Student: The target is a GNAT family acetyltransferase from Burkholderiaceae: MIELEKLDVHHVLAVGAKLQAAQQLTVHAIDENYARMLIANKGVAWAVVEDGETIACGGIAEAWAQRAIAWSMITPRAFRYFRQLHRLVKRVLDESLWARIEIDVRADHVAGCRWADHLGFVVEGVRRKYTPDGADMILYARVK

The starting nanobody, numbered sequentially, is: EVQLVESGGGLVQAGGSLRLSCVASGIKLDDFATAWYRQPPGNERDWVATIPFGETGYADSVKGRFTVSRDNAKNTLYLQMNSLEPEDTATYYCWDDDREIWGQGTLVTVSS

Co-folded model of the target and the binder:
Amino acid sequence: MIELEKLDVHHVLAVGAKLQAAQQLTVHAIDENYARMLIANKGVAWAVVEDGETIACGGIAEAWAQRAIAWSMITPRAFRYFRQLHRLVKRVLDESLWARIEIDVRADHVAGCRWADHLGFVVEGVRRKYTPDGADMILYARVK
Amino acid sequence: EVQLVESGGGLVQAGGSLRLSCVASGIKLDDFATAWYRQPPGNERDWVATIPFGETGYADSVKGRFTVSRDNAKNTLYLQMNSLEPEDTATYYCWDDDREIWGQGTLVTVSS
């Protein structure tokens, strides 16, 4: 059974450690400073907890009025609840008041791109050689 | 009626391989979470593997040895198990998150 909790620093660090162990680190180092930045963002954010274990984090951070950027950190263990995660994320996006929500997805992450499409995001461009490892990122936006 | 039916279990020597199948009927398997679990004798069911949108997720204890896949044309989820160890002995179950149903299970016994 999974539960949602208000995002806190320990959730971000726990997920970051699991992603590092799985060699799925993002553009940013997942340290305490990064975690505090995520907590401080205007918008919404949650941790997904299974029996006391944080398995995913996500949120939508307002960049400015009417524009926001969605983000997620999802461990492989969270995939066992993927339909529930999808329903939650879709509801949050549908109920949000931002006119424009953006995400970036690695172009070589086919599953992530397909999920973005199912959530109603549309491709707006390619950020070439965007990541530290030289990967392209696809800019998606969901516009109301 | 919605059913998940596992097959392919059996007795195998340590180091051996087995391929499990889970055939769905009454629903179409989709890109969302359909997963393999296992229940070792006298223990709780543990998650083994899942494949949402083709993205595989594995428990640490099986990573590198097990491979999950799905064949949409046959409406079947597979688990290829290589380098089997006695600790892999369990009843293996297919689970569908959307319908919250389990299959009947298929027993895998790995002897030393």
């Amino acid at each position: 059974m999974i539960e949602l909790e208000k995002l806190d620093v320990h959730h971000v660090l726990a997920v970051g450690a699991k992603l590092q162990a799985a060699q799925q680190l993002t553009v940013h180092a997942i340290d305490e400073n990064y975690a505090r930045m995520l907590i401080a963002n205007k918008g919404v954010a949650w941790a997904v907890v299974e029996d006391g274990e944080t398995i995913a984090c996500g949120g939508i951070a307002e960049a400015w009025a009417q524009r926001a950027i969605a983000w997620s950190m999802i461990t492989p263990r969270a995939f066992r609840y993927f339909r529930q995660l999808h329903r939650l994320v879709k509801r949050v996006l549908d109920e949000s008041l931002w006119a424009r929500i953006e995400i970036d997805v690695r172009a070589d992450h086919v599953a992530g791109c397909r999920w973005a499409d199912h959530l109603g995001f549309v491709v707006e461009g390619v950020r070439r050689k965007y990541t530290p490892d030289g990967a392209d990122m696809i800019l998606y936006a969901r516009v109301k | 009626e919605v059913q998940l039916v596992e097959s392919g279990g059996g007795l195998v020597q340590a180091g051996g391989s087995l391929r499990l199948s889970c055939v769905a009927s009454g629903i179409k398997l989709d890109d969302f979470a359909t997963a393999w679990y296992r229940q070792p004798p006298g223990n709780e069911r543990d998650w083994v593997a899942t494949i949402p949108f083709g993205e595989t997720g594995y428990a640490d204890s099986v990573k590198g040895r097990f491979t999950v896949s799905r064949d949409n044309a046959k409406n079947t989820l597979y688990l290829q198990m290589n380098s089997l160890e006695p600790e892999d002995t369990a009843t293996y179950y297919c689970w569908d998150d959307d319908r919250e149903i389990w299959g009947q299970g298929t027993l895998v016994t790995v002897s030393s």

All the structures and binding outcomes here are computed, not measured.

Suppose the binder acquires D to Y at position 31 and D to A at position 97. Which way would binding move?

Tutor: Sharply downward, the predictions say. In CDR1, D31 forms a salt bridge with the target's R114, while D97 in CDR3 rests against its R83. The mutant has no reliable pose. Removing two acids beside arginines may be the cause, but neither swap is tested alone.

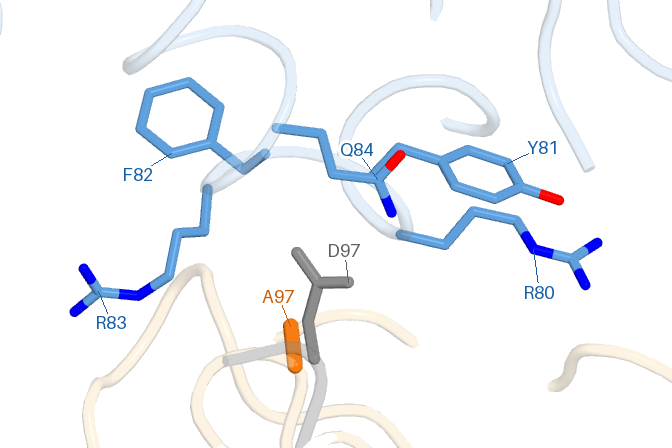
D to A at position 97, overlaid on the parent's pose near target R80 to Q84, with the old side chain gray, the new orange and target residues blue. Here and below, any dashes link polar atoms that lie close in one sampled model; the text follows the consensus of the predictions, so the two can differ.

Student: Is T to I at position 56 expected to enhance or reduce affinity?

Tutor: It is expected to reduce it. T56 in CDR2 only grazes the target's F79, yet the mutant has no dependable placement. So faint a contact doesn't explain the loss.

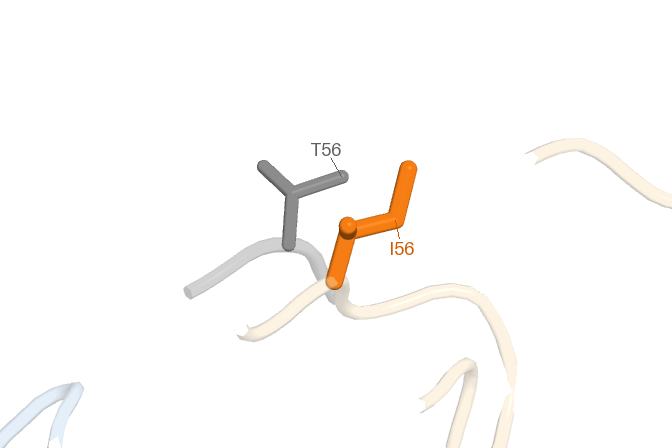
T to I at position 56, with no target residue close enough to draw.

Student: With D to G at position 30, would the nanobody be a worse partner for the target or a better one?

Tutor: Neither, as modelled. D30 in CDR1 loses its salt bridge to the target's R83, and glycine makes no lasting contact. That bridge seems dispensable.

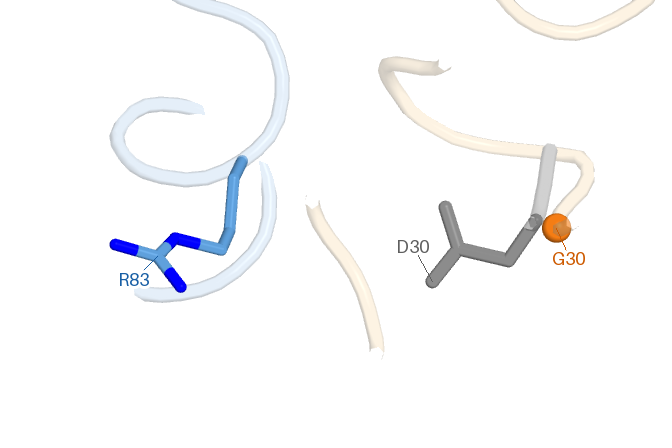
D to G at position 30, beside target R83.

Student: Does P to E at position 52 loosen the binder's hold?

Tutor: Yes, the predicted hold weakens, and the pose becomes uncertain. P52 in CDR2 lies against the target's F79 and F82, and those nonpolar rings are probably poor company for a charge.

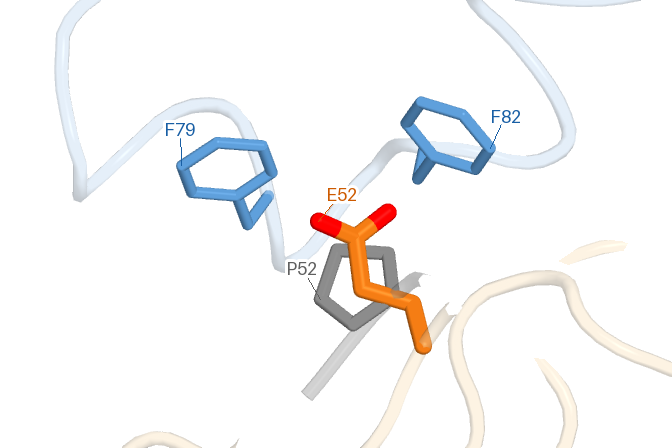
P to E at position 52, beside target F79 and F82.

Student: Where would E to A at position 55 send binding?

Tutor: Upward, most likely. E55 in CDR2 touches the target's F79 and A111 and hydrogen-bonds to its H109; alanine keeps only F79. Elsewhere, the binder's D97 gains a salt bridge to R83, while its T50 leaves F79. Shedding a long side chain may let the binder settle differently. This mutant becomes the parent.

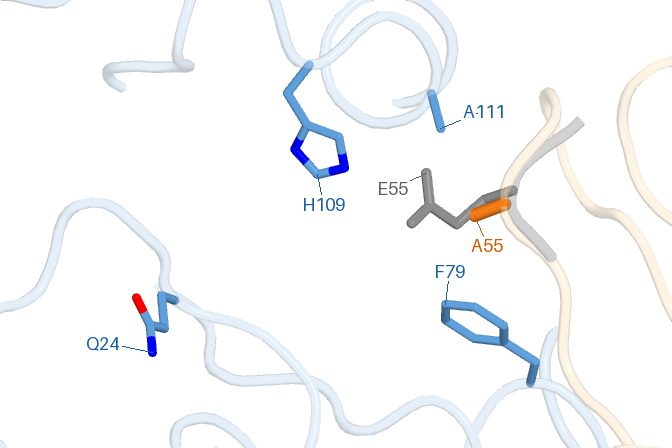
E to A at position 55, with target Q24, F79, H109 and A111.

Student: What is expected of affinity with A to S at position 55?

Tutor: A large predicted reduction. Alanine sits against the target's F79, whereas serine yields no trustworthy pose. A hydroxyl may be awkward beside that ring, though the effect is surprisingly big.

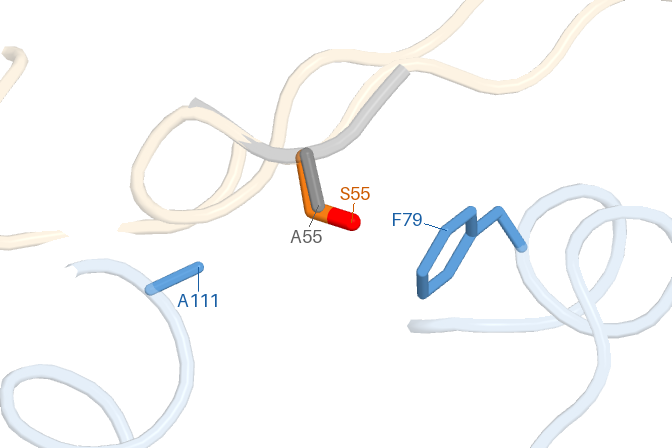
A to S at position 55, near target F79 and A111.

Student: Would F to S at position 53 with G to L at position 57 be better or worse?

Tutor: Far worse in the prediction, with no clear pose. Both sit in CDR2. F53 nestles among the target's F82, A111, R114, W115 and H118, while G57 skims its P76 and F79. Serine could leave that pocket empty, or leucine could crowd its neighbors.

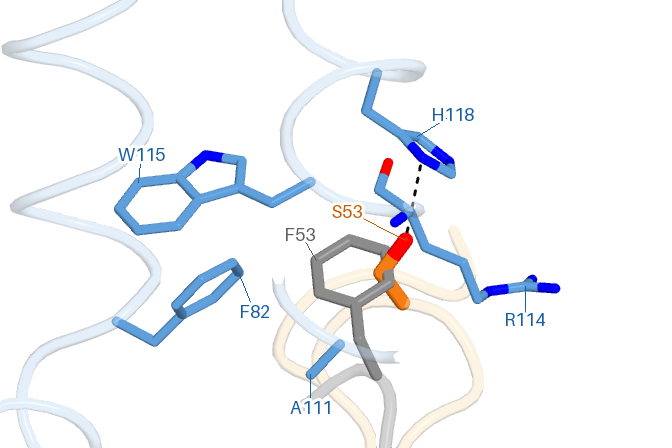
F to S at position 53, among target F82, A111, R114, W115 and H118.

Student: Does F to P at position 53 with D to E at position 98 weaken the hold?

Tutor: Yes, the computed hold falls steeply, and no convincing pose remains. D98 in CDR3 has no stable contact in this parent, so I suspect the loss of the F53 ring, though the swaps aren't separated.

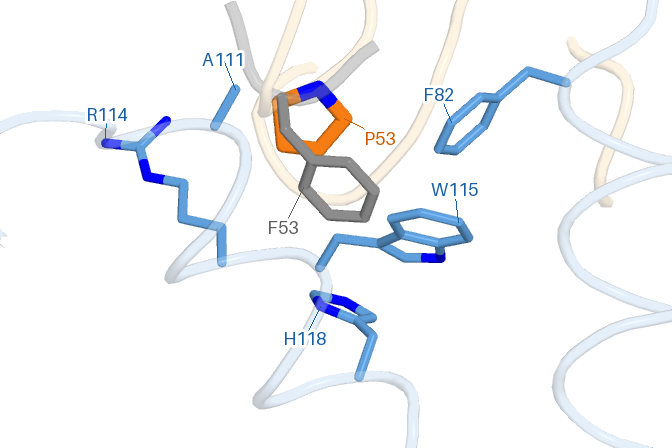
F to P at position 53, overlaid on the parent's pose among target F82, A111, R114, W115 and H118.

Student: Which way does binding go with K to T at position 28 and D to E at position 98?

Tutor: Up, by prediction. Position 28 in CDR1 makes no steady contact either way, but the longer E98 reaches the target's R83. The binder also gains a D30 bridge to R83 and a framework W47 contact with R77, while losing its D60 bridge to R77. Extra reach may help, as may one fewer positive charge facing an arginine-rich surface. Both swaps enter the parent.

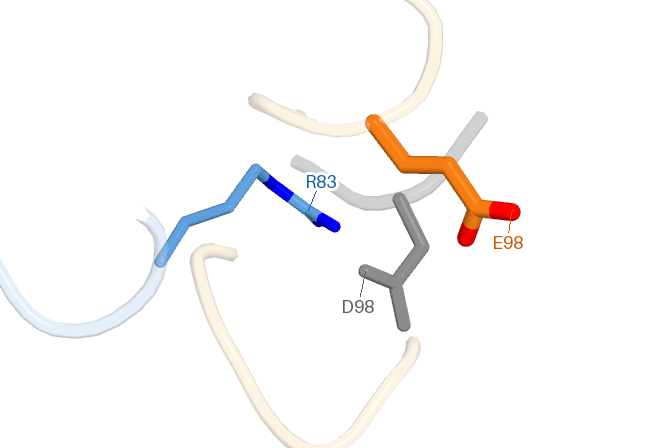
D to E at position 98, beside target R83.

Student: Should A to V at position 33 with T to L at position 56 raise or lower affinity?

Tutor: It is expected to lower it greatly, leaving the pose unresolved. A33 in CDR1 brushes the target's R83, and T56 brushes its P76 and F79. Perhaps there is little room for more bulk, but I can't say which swap matters.

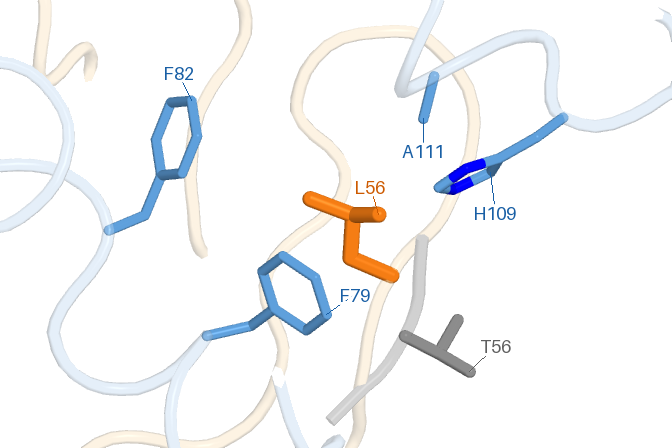
T to L at position 56, with target F79, F82, H109 and A111.

Student: Is D to E at position 30 better or worse?

Tutor: Neither, in the model. Position 30 loses its bridge to the target's R83, and E98 slips off too, but the binder's E100 in CDR3 bridges to it instead, and D31 settles against the target's R114. The acids seem able to cover for one another, and the parent keeps D30.

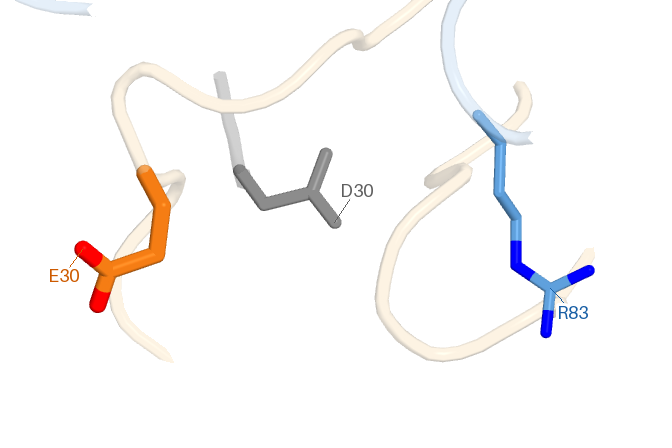
D to E at position 30, beside target R83.

Student: On this parent, does A to S at position 55 reduce the hold?

Tutor: Yes, the modelled hold drops, though less severely than before. Serine touches the target's F79 just as alanine does, so the contacts don't explain the difference.

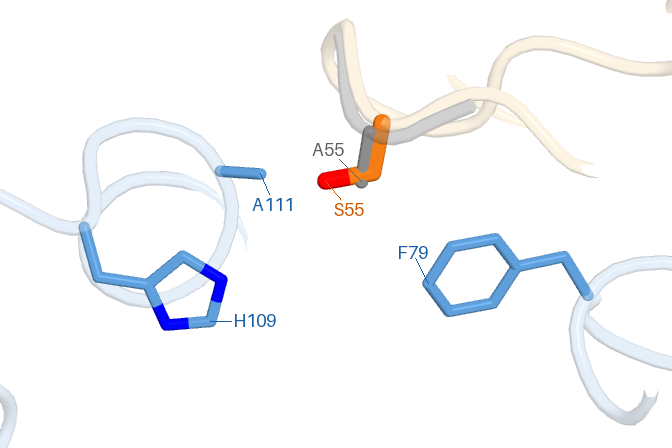
A to S at position 55, with target F79, H109 and A111.

Student: Where would A to D at position 55 take binding?

Tutor: Probably nowhere; the prediction stays about flat. Aspartate keeps the target's F79, adds A111 and H109, and hydrogen-bonds to the latter, perhaps offsetting the cost of burying charge. Polarity alone therefore can't account for serine's result. Alanine stays.

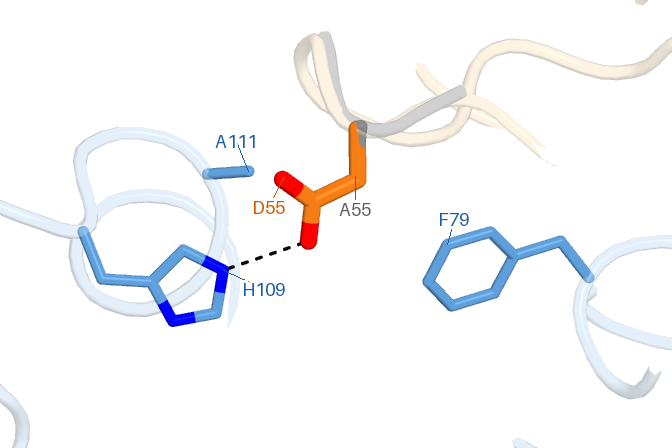
A to D at position 55, with target F79, H109 and A111.

Student: Is P to V at position 52 likely to enhance or reduce affinity?

Tutor: It is expected to enhance it. Valine meets the same target rings, F79 and F82, and may fit them better or free the backbone. The binder's A33 now touches F82. At the target's R83, D97 hydrogen-bonds to the backbone and E100 moves in, while D30 and E98 let go. This becomes the parent.

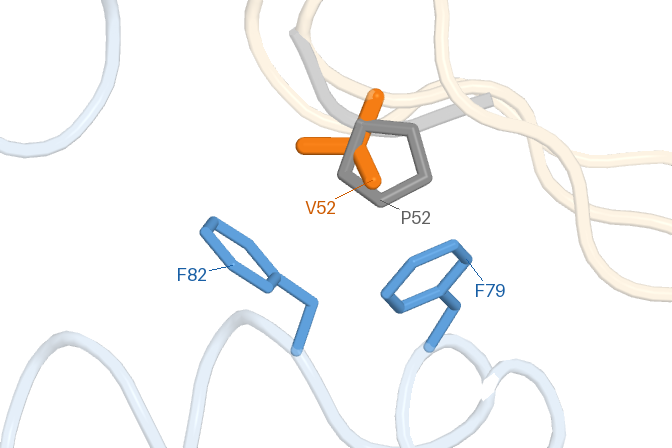
P to V at position 52, beside target F79 and F82.

Student: Would F to L at position 53 be better or worse?

Tutor: Worse, as computed. Leucine keeps the target's A111, R114, W115 and H118, and adds a backbone hydrogen bond to R114, but loses F82. The larger aromatic ring apparently fills the pocket more completely.

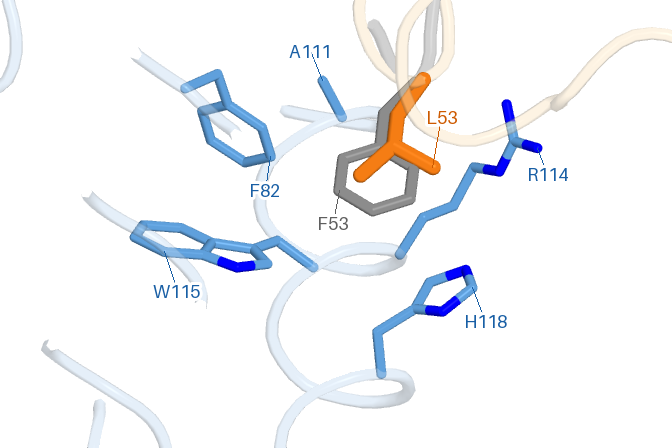
F to L at position 53, among target F82, A111, R114, W115 and H118.

Student: Does D to S at position 30 loosen the hold?

Tutor: No, the predicted hold is essentially unaffected. Neither residue engages the target consistently here, and the parent stays as it is.

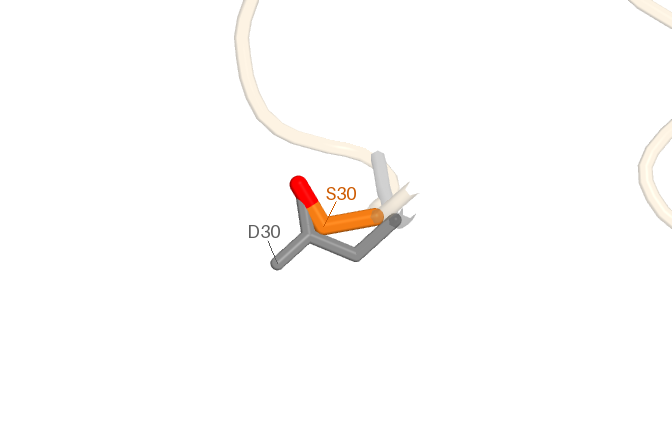
D to S at position 30, with no target residue near enough to draw.

Student: How would binding move with F to H at position 53 and G to F at position 57?

Tutor: Far downward, most likely, with no credible pose. Histidine is smaller and more polar than the ring it replaces in the pocket, and phenylalanine adds bulk where glycine skims the target's P76 and F79. Either could be responsible.

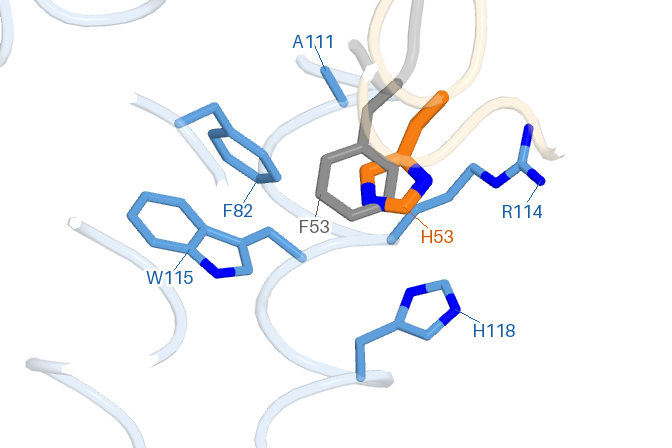
F to H at position 53, among target F82, A111, R114, W115 and H118.

Student: What is expected of affinity with D to K at position 31 and V to I at position 52?

Tutor: A predicted reduction. Lysine gives up the salt bridge to the target's R114 and only grazes its H118, though the binder's D30 takes over that bridge. Isoleucine keeps the target's F79 and F82. Charge reversal is the natural suspect, but the extra bulk could contribute.

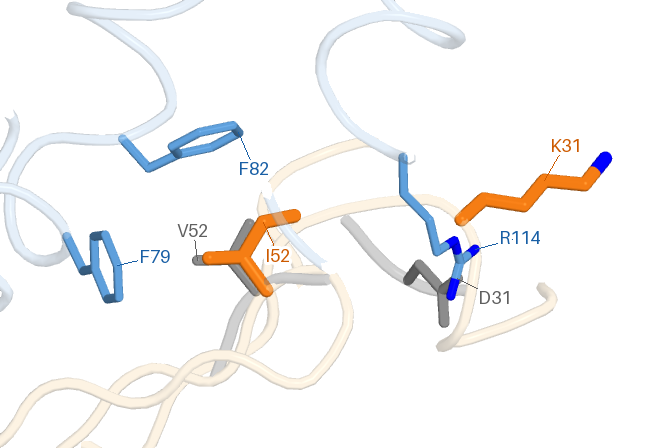
D to K at position 31 and V to I at position 52, with target F79, F82 and R114.

Student: Which design comes out best, and what does this target want?

Tutor: The best carries K to T at position 28, P to V at position 52, E to A at position 55 and D to E at position 98. It is predicted to bind far better than the start, with a confidently modelled interface: EVQLVESGGGLVQAGGSLRLSCVASGITLDDFATAWYRQPPGNERDWVATIVFGATGYADSVKGRFTVSRDNAKNTLYLQMNSLEPEDTATYYCWDDEREIWGQGTLVTVSS

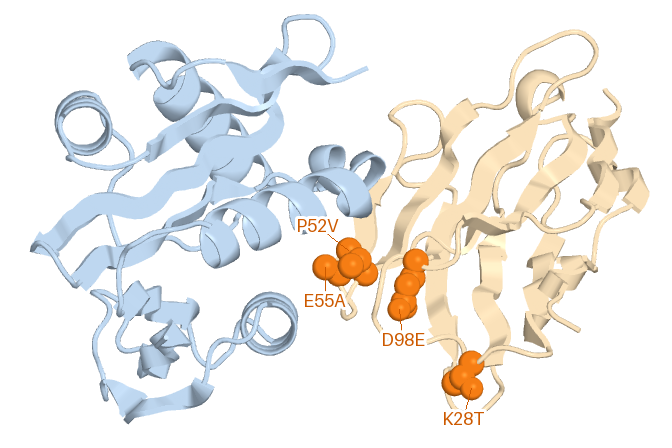
The final complex, with the target pale blue, the binder pale orange and the changed side chains as orange spheres.

Tutor: The predictions favor a nonpolar center on the target's helices. That means phenylalanine at binder position 53 in the pocket by W115, valine at 52 against F79 and F82, and alanine at 55, where aspartate does about as well. The binder's F32, A33, W47 and T50 complete the packing.

Around that center, they favor acids facing the target's arginines: D31 at R114, D97 at R83, and E100 at R83 and R87. Position 30 tolerates every swap tried.

They disfavor glutamate at 52, serine at 55, leucine at 53 and isoleucine at 56. Other replacements at 53, added bulk at 33 or 57, and removing the acids at 31 or 97 also look risky, though that evidence comes only from paired swaps.